Binder mutations against a putative cystathionine beta-synthase

The binder covers an exposed strand, its neighbouring loops and one side of a helix on a putative cystathionine beta-synthase from Oceanospirillaceae. All structures and binding outcomes here come from computation, not measurement.

Target sequence: MLRSVKAQDYMATKLVTFHPETDLFDAISALREYKLSAFPVIDAEGGLVGILSEVDCLRAILSQTYHEEEMGSGGHVSDYMSTQVDTVPHDADIIAVSDIFIAKGRRCLPVVKSGKLVGMISRSDVLRAVEDFAKDG

Starting minibinder, 92 residues: DLRALRARKISQSDDDEGVANMEVEVEFLDEGRRRRVRARAYRSRSGGLLVILNFDDGSIRILSYAELRRSAESGRSRLYEAILEAFERLAQ

Backbone model:
Amino acid sequence: MLRSVKAQDYMATKLVTFHPETDLFDAISALREYKLSAFPVIDAEGGLVGILSEVDCLRAILSQTYHEEEMGSGGHVSDYMSTQVDTVPHDADIIAVSDIFIAKGRRCLPVVKSGKLVGMISRSDVLRAVEDFAKDG
Amino acid sequence: DLRALRARKISQSDDDEGVANMEVEVEFLDEGRRRRVRARAYRSRSGGLLVILNFDDGSIRILSYAELRRSAESGRSRLYEAILEAFERLAQ
Repeated sequence: MLRSVKAQDYMATKLVTFHPETDLFDAISALREYKLSAFPVIDAEGGLVGILSEVDCLRAILSQTYHEEEMGSGGHVSDYMSTQVDTVPHDADIIAVSDIFIAKGRRCLPVVKSGKLVGMISRSDVLRAVEDFAKDG
Repeated sequence: DLRALRARKISQSDDDEGVANMEVEVEFLDEGRRRRVRARAYRSRSGGLLVILNFDDGSIRILSYAELRRSAESGRSRLYEAILEAFERLAQ
């Protein structure tokens, strides 16, 4: 029963995403507005090209401060995003997803189908799936 | 079968002649299904133009106007072409 539950069954699909050439400070404002710790970065074709986290933004700010650079004059999302992105196939079962979370220690992972971003799944989503399975029987 | 359904200025401010403070709505086909996106352009804090796309499924995409234009002009996205055309016609 639990092995029949897929990432796509519990992932978030109403996503906020950036494009690579978005100004970093506009991205910081959006992170604050939507109260999210990370955003996927996509190209014009919906392909996942990276992920930008609050930590990435803090790192960029500190780098600019240590080098005495002007705030707000630096860079795009693509300059600071992570391009080595751990992902989950849309049809991965919840046990496989759990293995990835345990192995990688991530809070959330992009879900992909044929190279396209289709969702985000969190450890909380996985735990919700386990809870729902326990209630069914 | 892409088309602009609606275009309007969000405010009467005339601080530039471009697309800032404009909103357009575009209908498009996604795997045979008719869908809609509302695109709003804002003057960003960095001085450039930011575009926020609100899709009918609740998804949001955030990109610069320069990225929108580049993607539209390169032929990578028919949707971005329709959005760009709607903004440019409203700006006339």

At the start, binder I60 and I62, in the fifth strand, pair backbone to backbone with target L15, T17 and H19. Binder helices reach target H19, E21 and A44, while binder S44 and L50 meet target D26. Each variant is built from and compared with the template, meaning the best design so far.

Q: How would you describe the impact of S74A on binding?

A: Positive, the prediction says. Neither serine nor alanine at this position in the binder's first helix keeps steady contact with the target. Elsewhere, binder S59 gains a hydrogen bond to the backbone of target L15, and binder R76 settles against target E45 in a salt bridge. Alanine favors helices, so it may help by steadying the local fold. S74A joins the template.

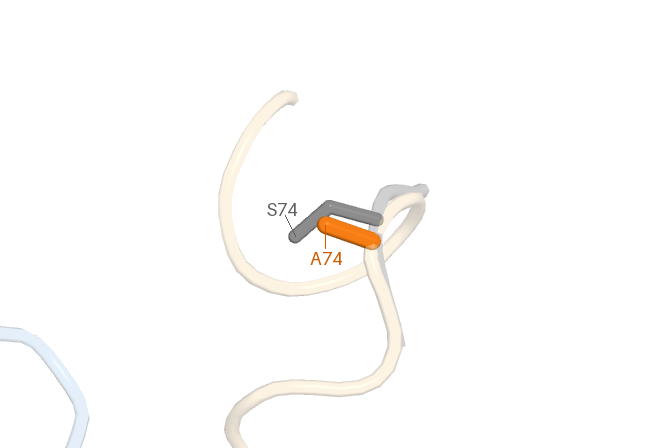
S74A, with the old side chain in gray and the new in orange; target residues, blue in close-ups, are too distant to appear here. Each close-up shows one of several predicted models, with close polar atoms joined by dashes; only those that persist from model to model count as bonds in the text.

Q: Is I60L a good idea or a bad idea for binding?

A: A bad idea; predicted binding drops sharply. Leucine keeps the backbone pairing with target L15 and T17 and still rests against target V16 and Y34, although binder R76 loses target E45. The local contacts do not explain so large a drop. Isoleucine branches at its beta carbon, next to the backbone, which may suit this strand better.

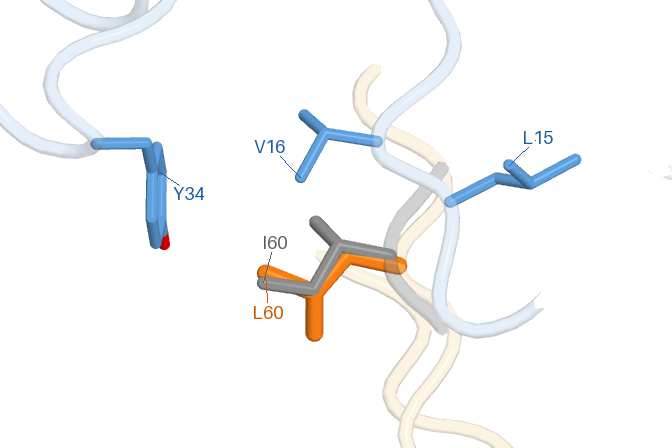
I60L beside target L15, V16 and Y34.

Q: Is the I60V variant predicted to be the better binder here?

A: No, it is predicted to be comparable. Valine preserves the strand pairing and the contacts with target V16 and Y34. It is smaller than isoleucine but also beta-branched, which supports the idea that shape near the backbone matters. The template keeps I60.

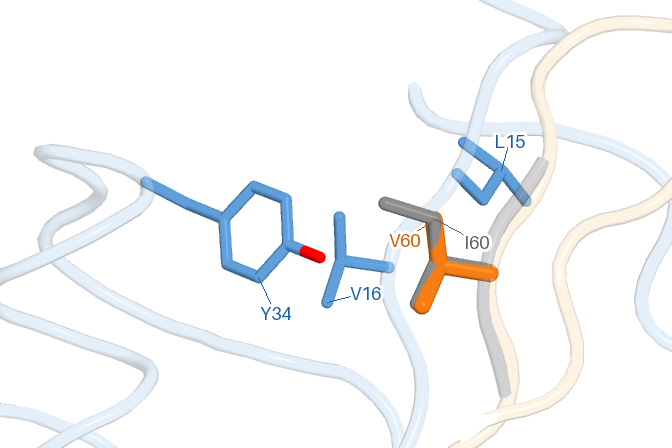
I60V beside target L15, V16 and Y34.

Q: How would binding shift if the binder took on I60M?

A: It is predicted to weaken greatly. The binder can no longer be placed on the target with confidence, so there are no new contacts to interpret. Methionine is hydrophobic but flexible and unbranched, and may not hold the strand as isoleucine and valine do.

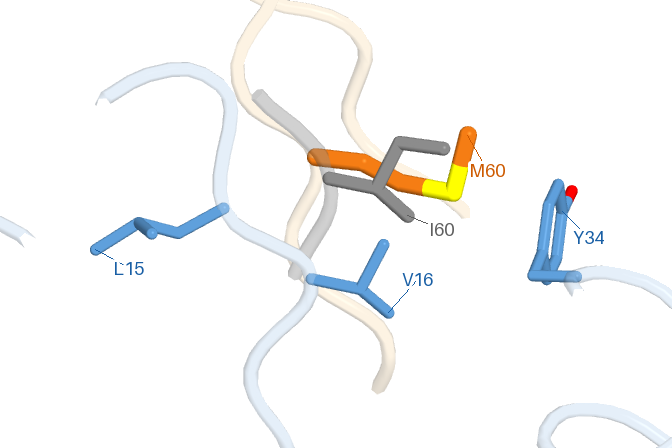
I60M with target L15, V16 and Y34.

Q: Does the Y42T variant outperform the template at binding?

A: Yes, it is predicted to. Neither residue at this position in the binder's third strand makes lasting contact with the target. The backbone of binder R45 gains a hydrogen bond to target D26, while binder R76 loses its salt bridge to target E45. That exchange does not clearly explain the gain; threonine's preference for strands may support the binder's sheet. Y42T is carried forward.

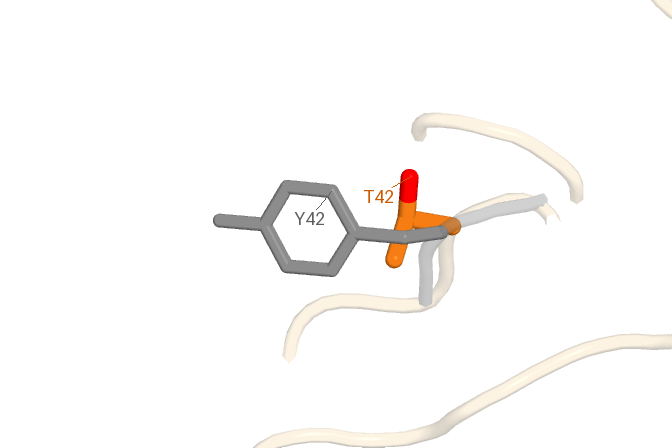
Y42T, with no target residue near enough to draw.

Q: What impact does L50A have on binding?

A: A positive one, as modelled. Leucine in the binder's fourth strand presses against target D26, whereas alanine only grazes it. Two hydrogen bonds disappear, from binder R45 to target D26 and from binder I62 to target H19. Removing hydrophobic bulk from beside a charged aspartate may outweigh those losses. The template now carries S74A, Y42T and L50A.

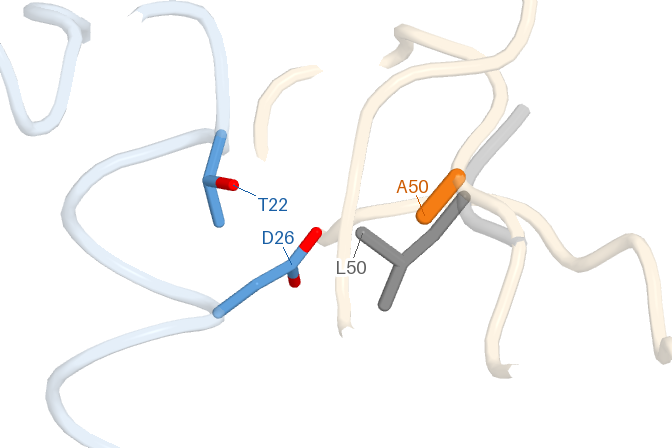
L50A beside target T22 and D26.

Q: And I62S: good idea or bad idea?

A: Bad idea; computed binding falls steeply. Isoleucine lies against target F18 and T22, and serine keeps only the F18 packing. Backbone pairing with target H19 returns and binder R61 also meets that histidine, but binder S44 loses its hydrogen bond to target D26. A small polar side chain probably covers this partly hydrophobic patch poorly.

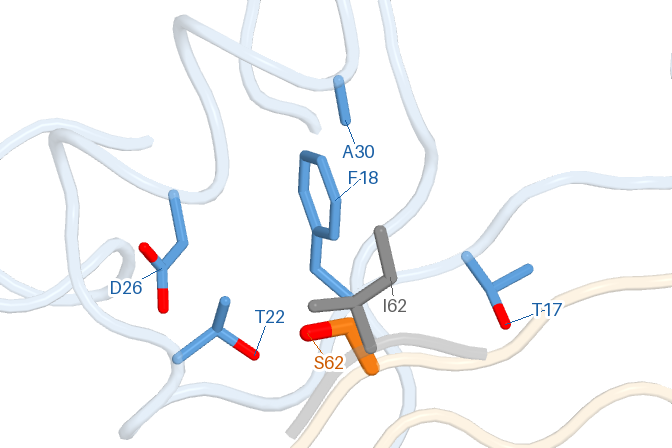
I62S among target T17, F18, T22, D26 and A30.

Q: Is the D57N variant expected to bind better?

A: No, it is expected to bind about as well. Both residues, in a binder loop, merely brush target T13 and K14, so the negative charge seems to contribute little despite the nearby lysine. Binder R61 gains contact with target H19, and binder I60 loses a hydrogen bond to target T17. D57 stays.

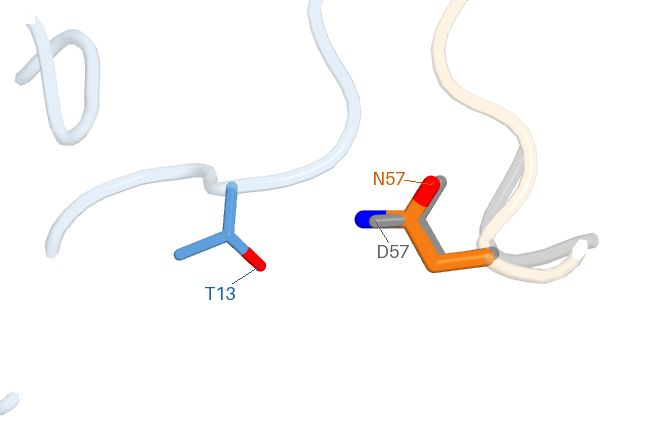
D57N near target T13.

Q: How would binding change with R61Y?

A: It would weaken considerably, according to the prediction. Arginine in the binder's fifth strand leans on target I42. Tyrosine spreads across target T17, F18, H19 and I42 and hydrogen bonds to the backbone of target I42 and D43, while binder I62 pairs with target H19 again. However, binder E67 loses its packing and hydrogen bond with target E21, and binder Y80 its hydrogen bond to target H19. The ring may win its contacts by displacing the binder's helices.

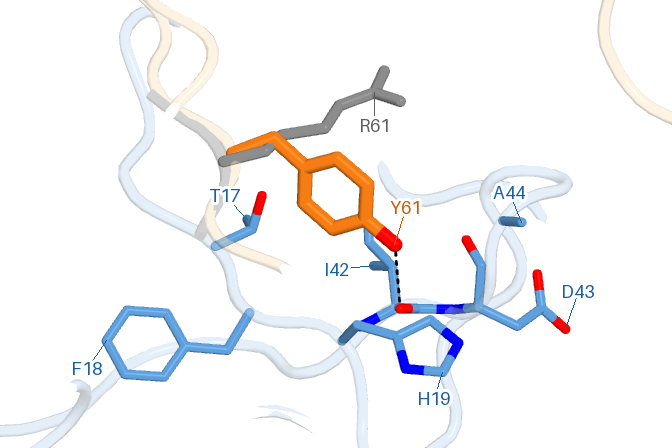
R61Y among target T17, F18, H19, I42, D43 and A44.

Q: Does the R45A variant outperform the template?

A: No, the two are predicted to perform alike. Alanine in this binder loop still touches target F25, and its backbone adds a hydrogen bond to target D26. The long, charged side chain appears dispensable, but with no clear gain the template retains R45.

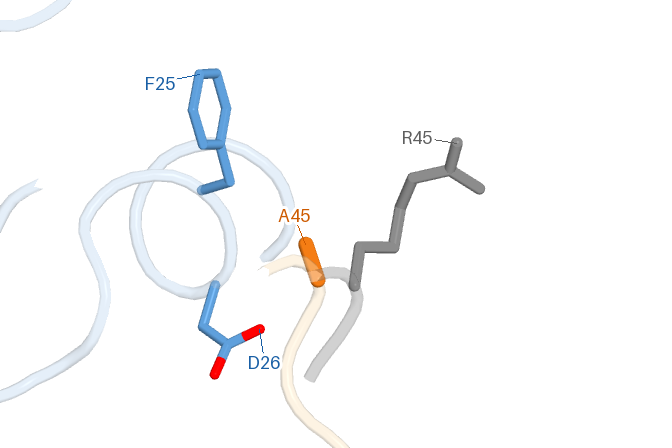
R45A beside target F25 and D26.

Q: How would you describe the effect of S77F?

A: Strongly negative for predicted binding. Serine and phenylalanine both sit against target A44 from a binder loop. Binder I62 regains its pairing with target H19, but binder S59 loses its hydrogen bond to the backbone of target L15. A large ring may fit here only by shifting the binder.

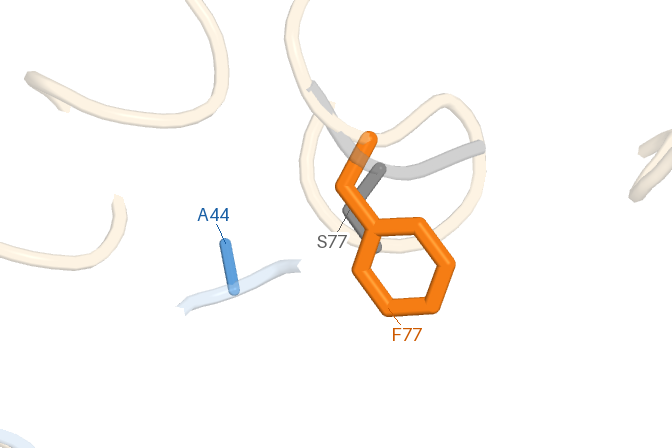
S77F beside target A44.

Q: Is R61K a good or a bad idea for binding?

A: A bad one; predicted affinity drops, though less than with tyrosine. Lysine keeps the positive charge and the contact with target I42. Binder I60 loses a hydrogen bond to target T17, while binder I62 gains one to target H19. Charge alone seems insufficient, and arginine's longer reach or flat tip may matter.

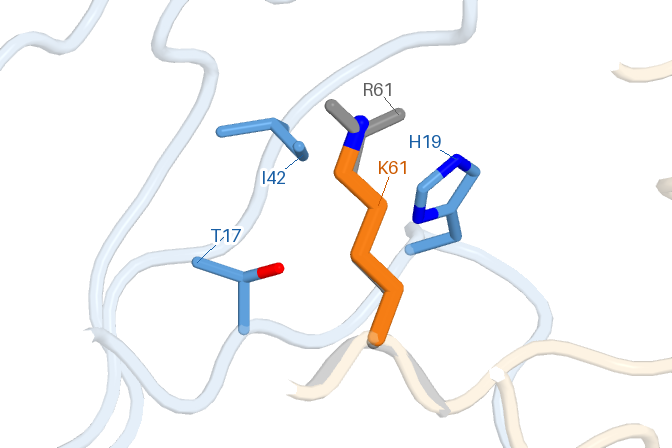
R61K beside target T17, H19 and I42.

Q: With Y42T and L50A now in the template, is the I60V variant predicted to be the better binder?

A: No, it is again predicted to be comparable. Valine holds the backbone pairing and the contact with target V16, but this time falls short of target Y34. Touching that ring appears less important than beta-branching. I60 remains.

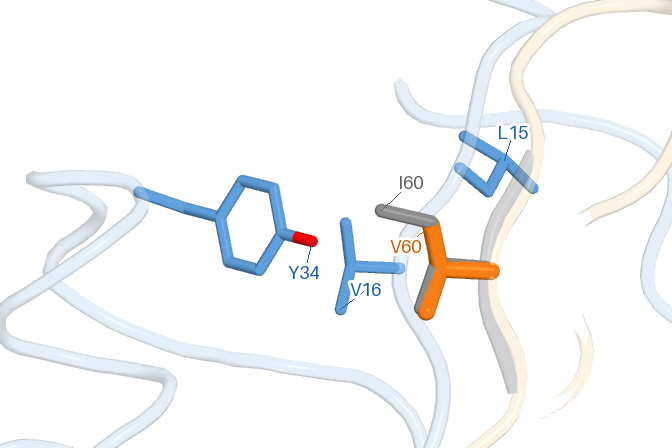
I60V with target L15, V16 and Y34.

Q: How would binding shift if the binder took on A50N?

A: It is expected to weaken a great deal. Asparagine, like alanine, hardly reaches target D26, and binder R61 and I62 both gain contact with target H19, so the contacts leave the loss unexplained. Since alanine also beats leucine, small size may be what this position needs.

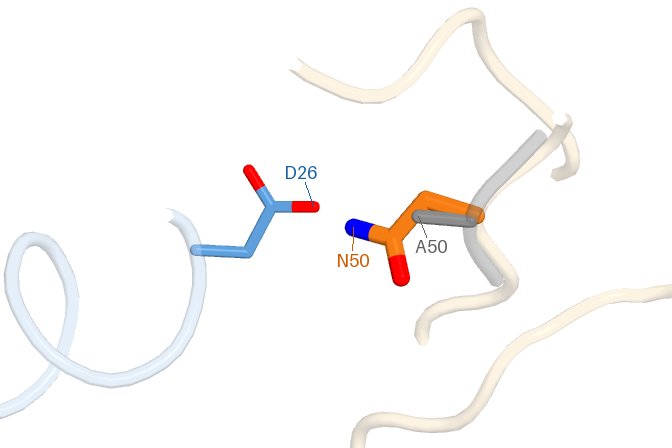
A50N beside target D26.

Q: Does the S77M variant outperform the template at binding?

A: No, it is predicted to underperform by a wide margin. Serine nestles against target A44, while the longer methionine only skims it. Together with S77F, this suggests that the binder loop accommodates bulky hydrophobic residues poorly.

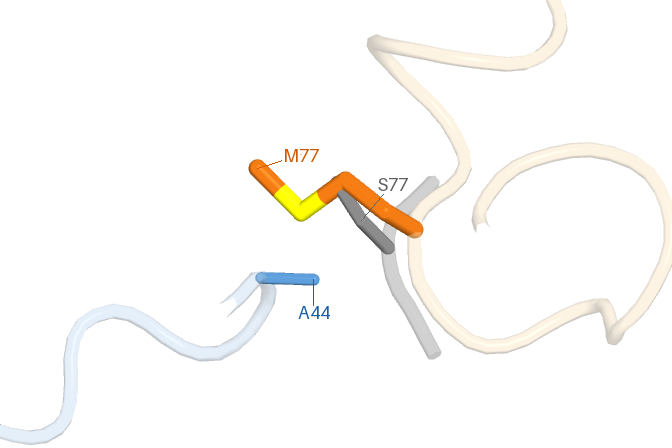
S77M beside target A44.

Q: What is the impact of I62T on binding?

A: Strongly negative, as computed. Like serine, threonine touches target F18 and restores backbone pairing with target H19, but gives up the packing against target T22. Threonine is beta-branched, so branching is apparently not enough here; isoleucine's larger nonpolar surface is probably needed.

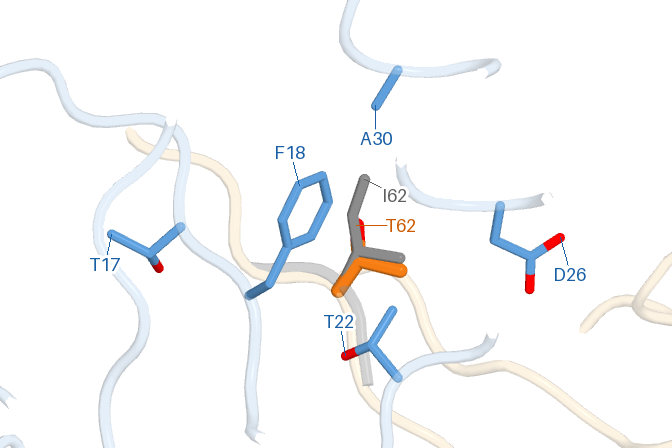
I62T among target T17, F18, T22, D26 and A30.

Q: What about L63I: good idea or bad idea?

A: Neither, really. Predicted binding holds steady. Both side chains rest on target H19 from the binder's fifth strand. Binder R61 also picks up that histidine, and binder I60 drops a hydrogen bond to target T17. This position seems to accept either shape, and the template keeps L63.

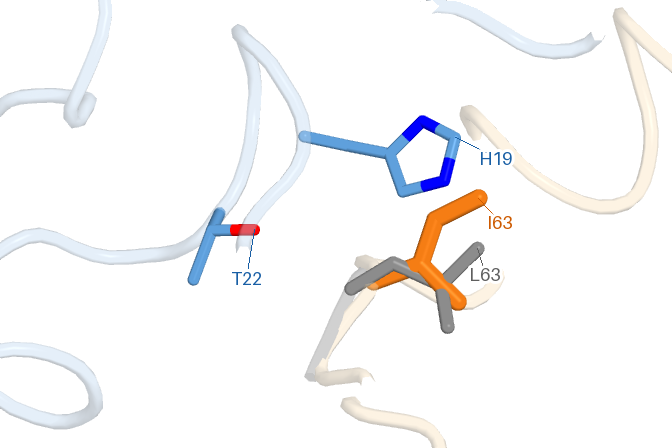
L63I beside target H19 and T22.

The best design overall combines Y42T, L50A and S74A, and is predicted to bind far better than the start, with a confidently modelled interface.

Final sequence: DLRALRARKISQSDDDEGVANMEVEVEFLDEGRRRRVRARATRSRSGGLAVILNFDDGSIRILSYAELRRSAEAGRSRLYEAILEAFERLAQ

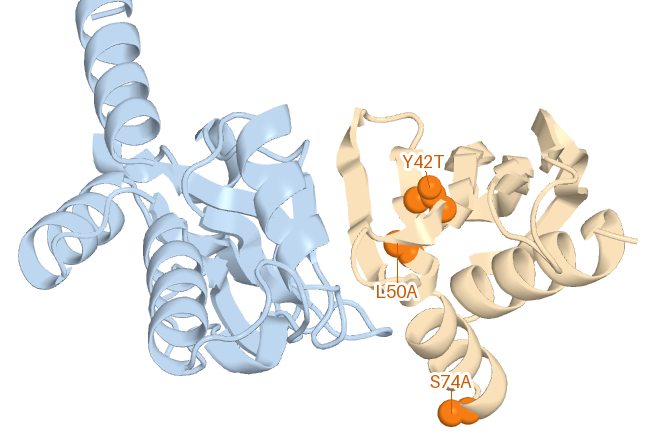
The whole final complex, with the target in pale blue, the binder in pale orange and the side chains changed by Y42T, L50A and S74A as orange spheres.

For this target, the predictions favor a binder strand paired with target L15 and T17. Along that strand they favor isoleucine or valine at binder position 60, against target V16; arginine at 61, against target I42; isoleucine at 62, over target F18 and T22; and leucine or isoleucine at 63, on target H19. Around it, binder S44 and S46 hydrogen bond to target D26 and D23 respectively, binder E67 and Y80 hold target H19, and binder R70 forms a salt bridge with target E21.

The predictions also favor small residues on the flanks, alanine at binder position 50 and serine at 77. Away from the target, they favor threonine at strand position 42 and alanine at helix position 74, probably because these suit the binder's fold. They disfavor leucine or methionine at binder position 60, tyrosine or lysine at 61, small polar residues at 62, and added bulk at 50 or 77, even where such a mutation brings extra contacts.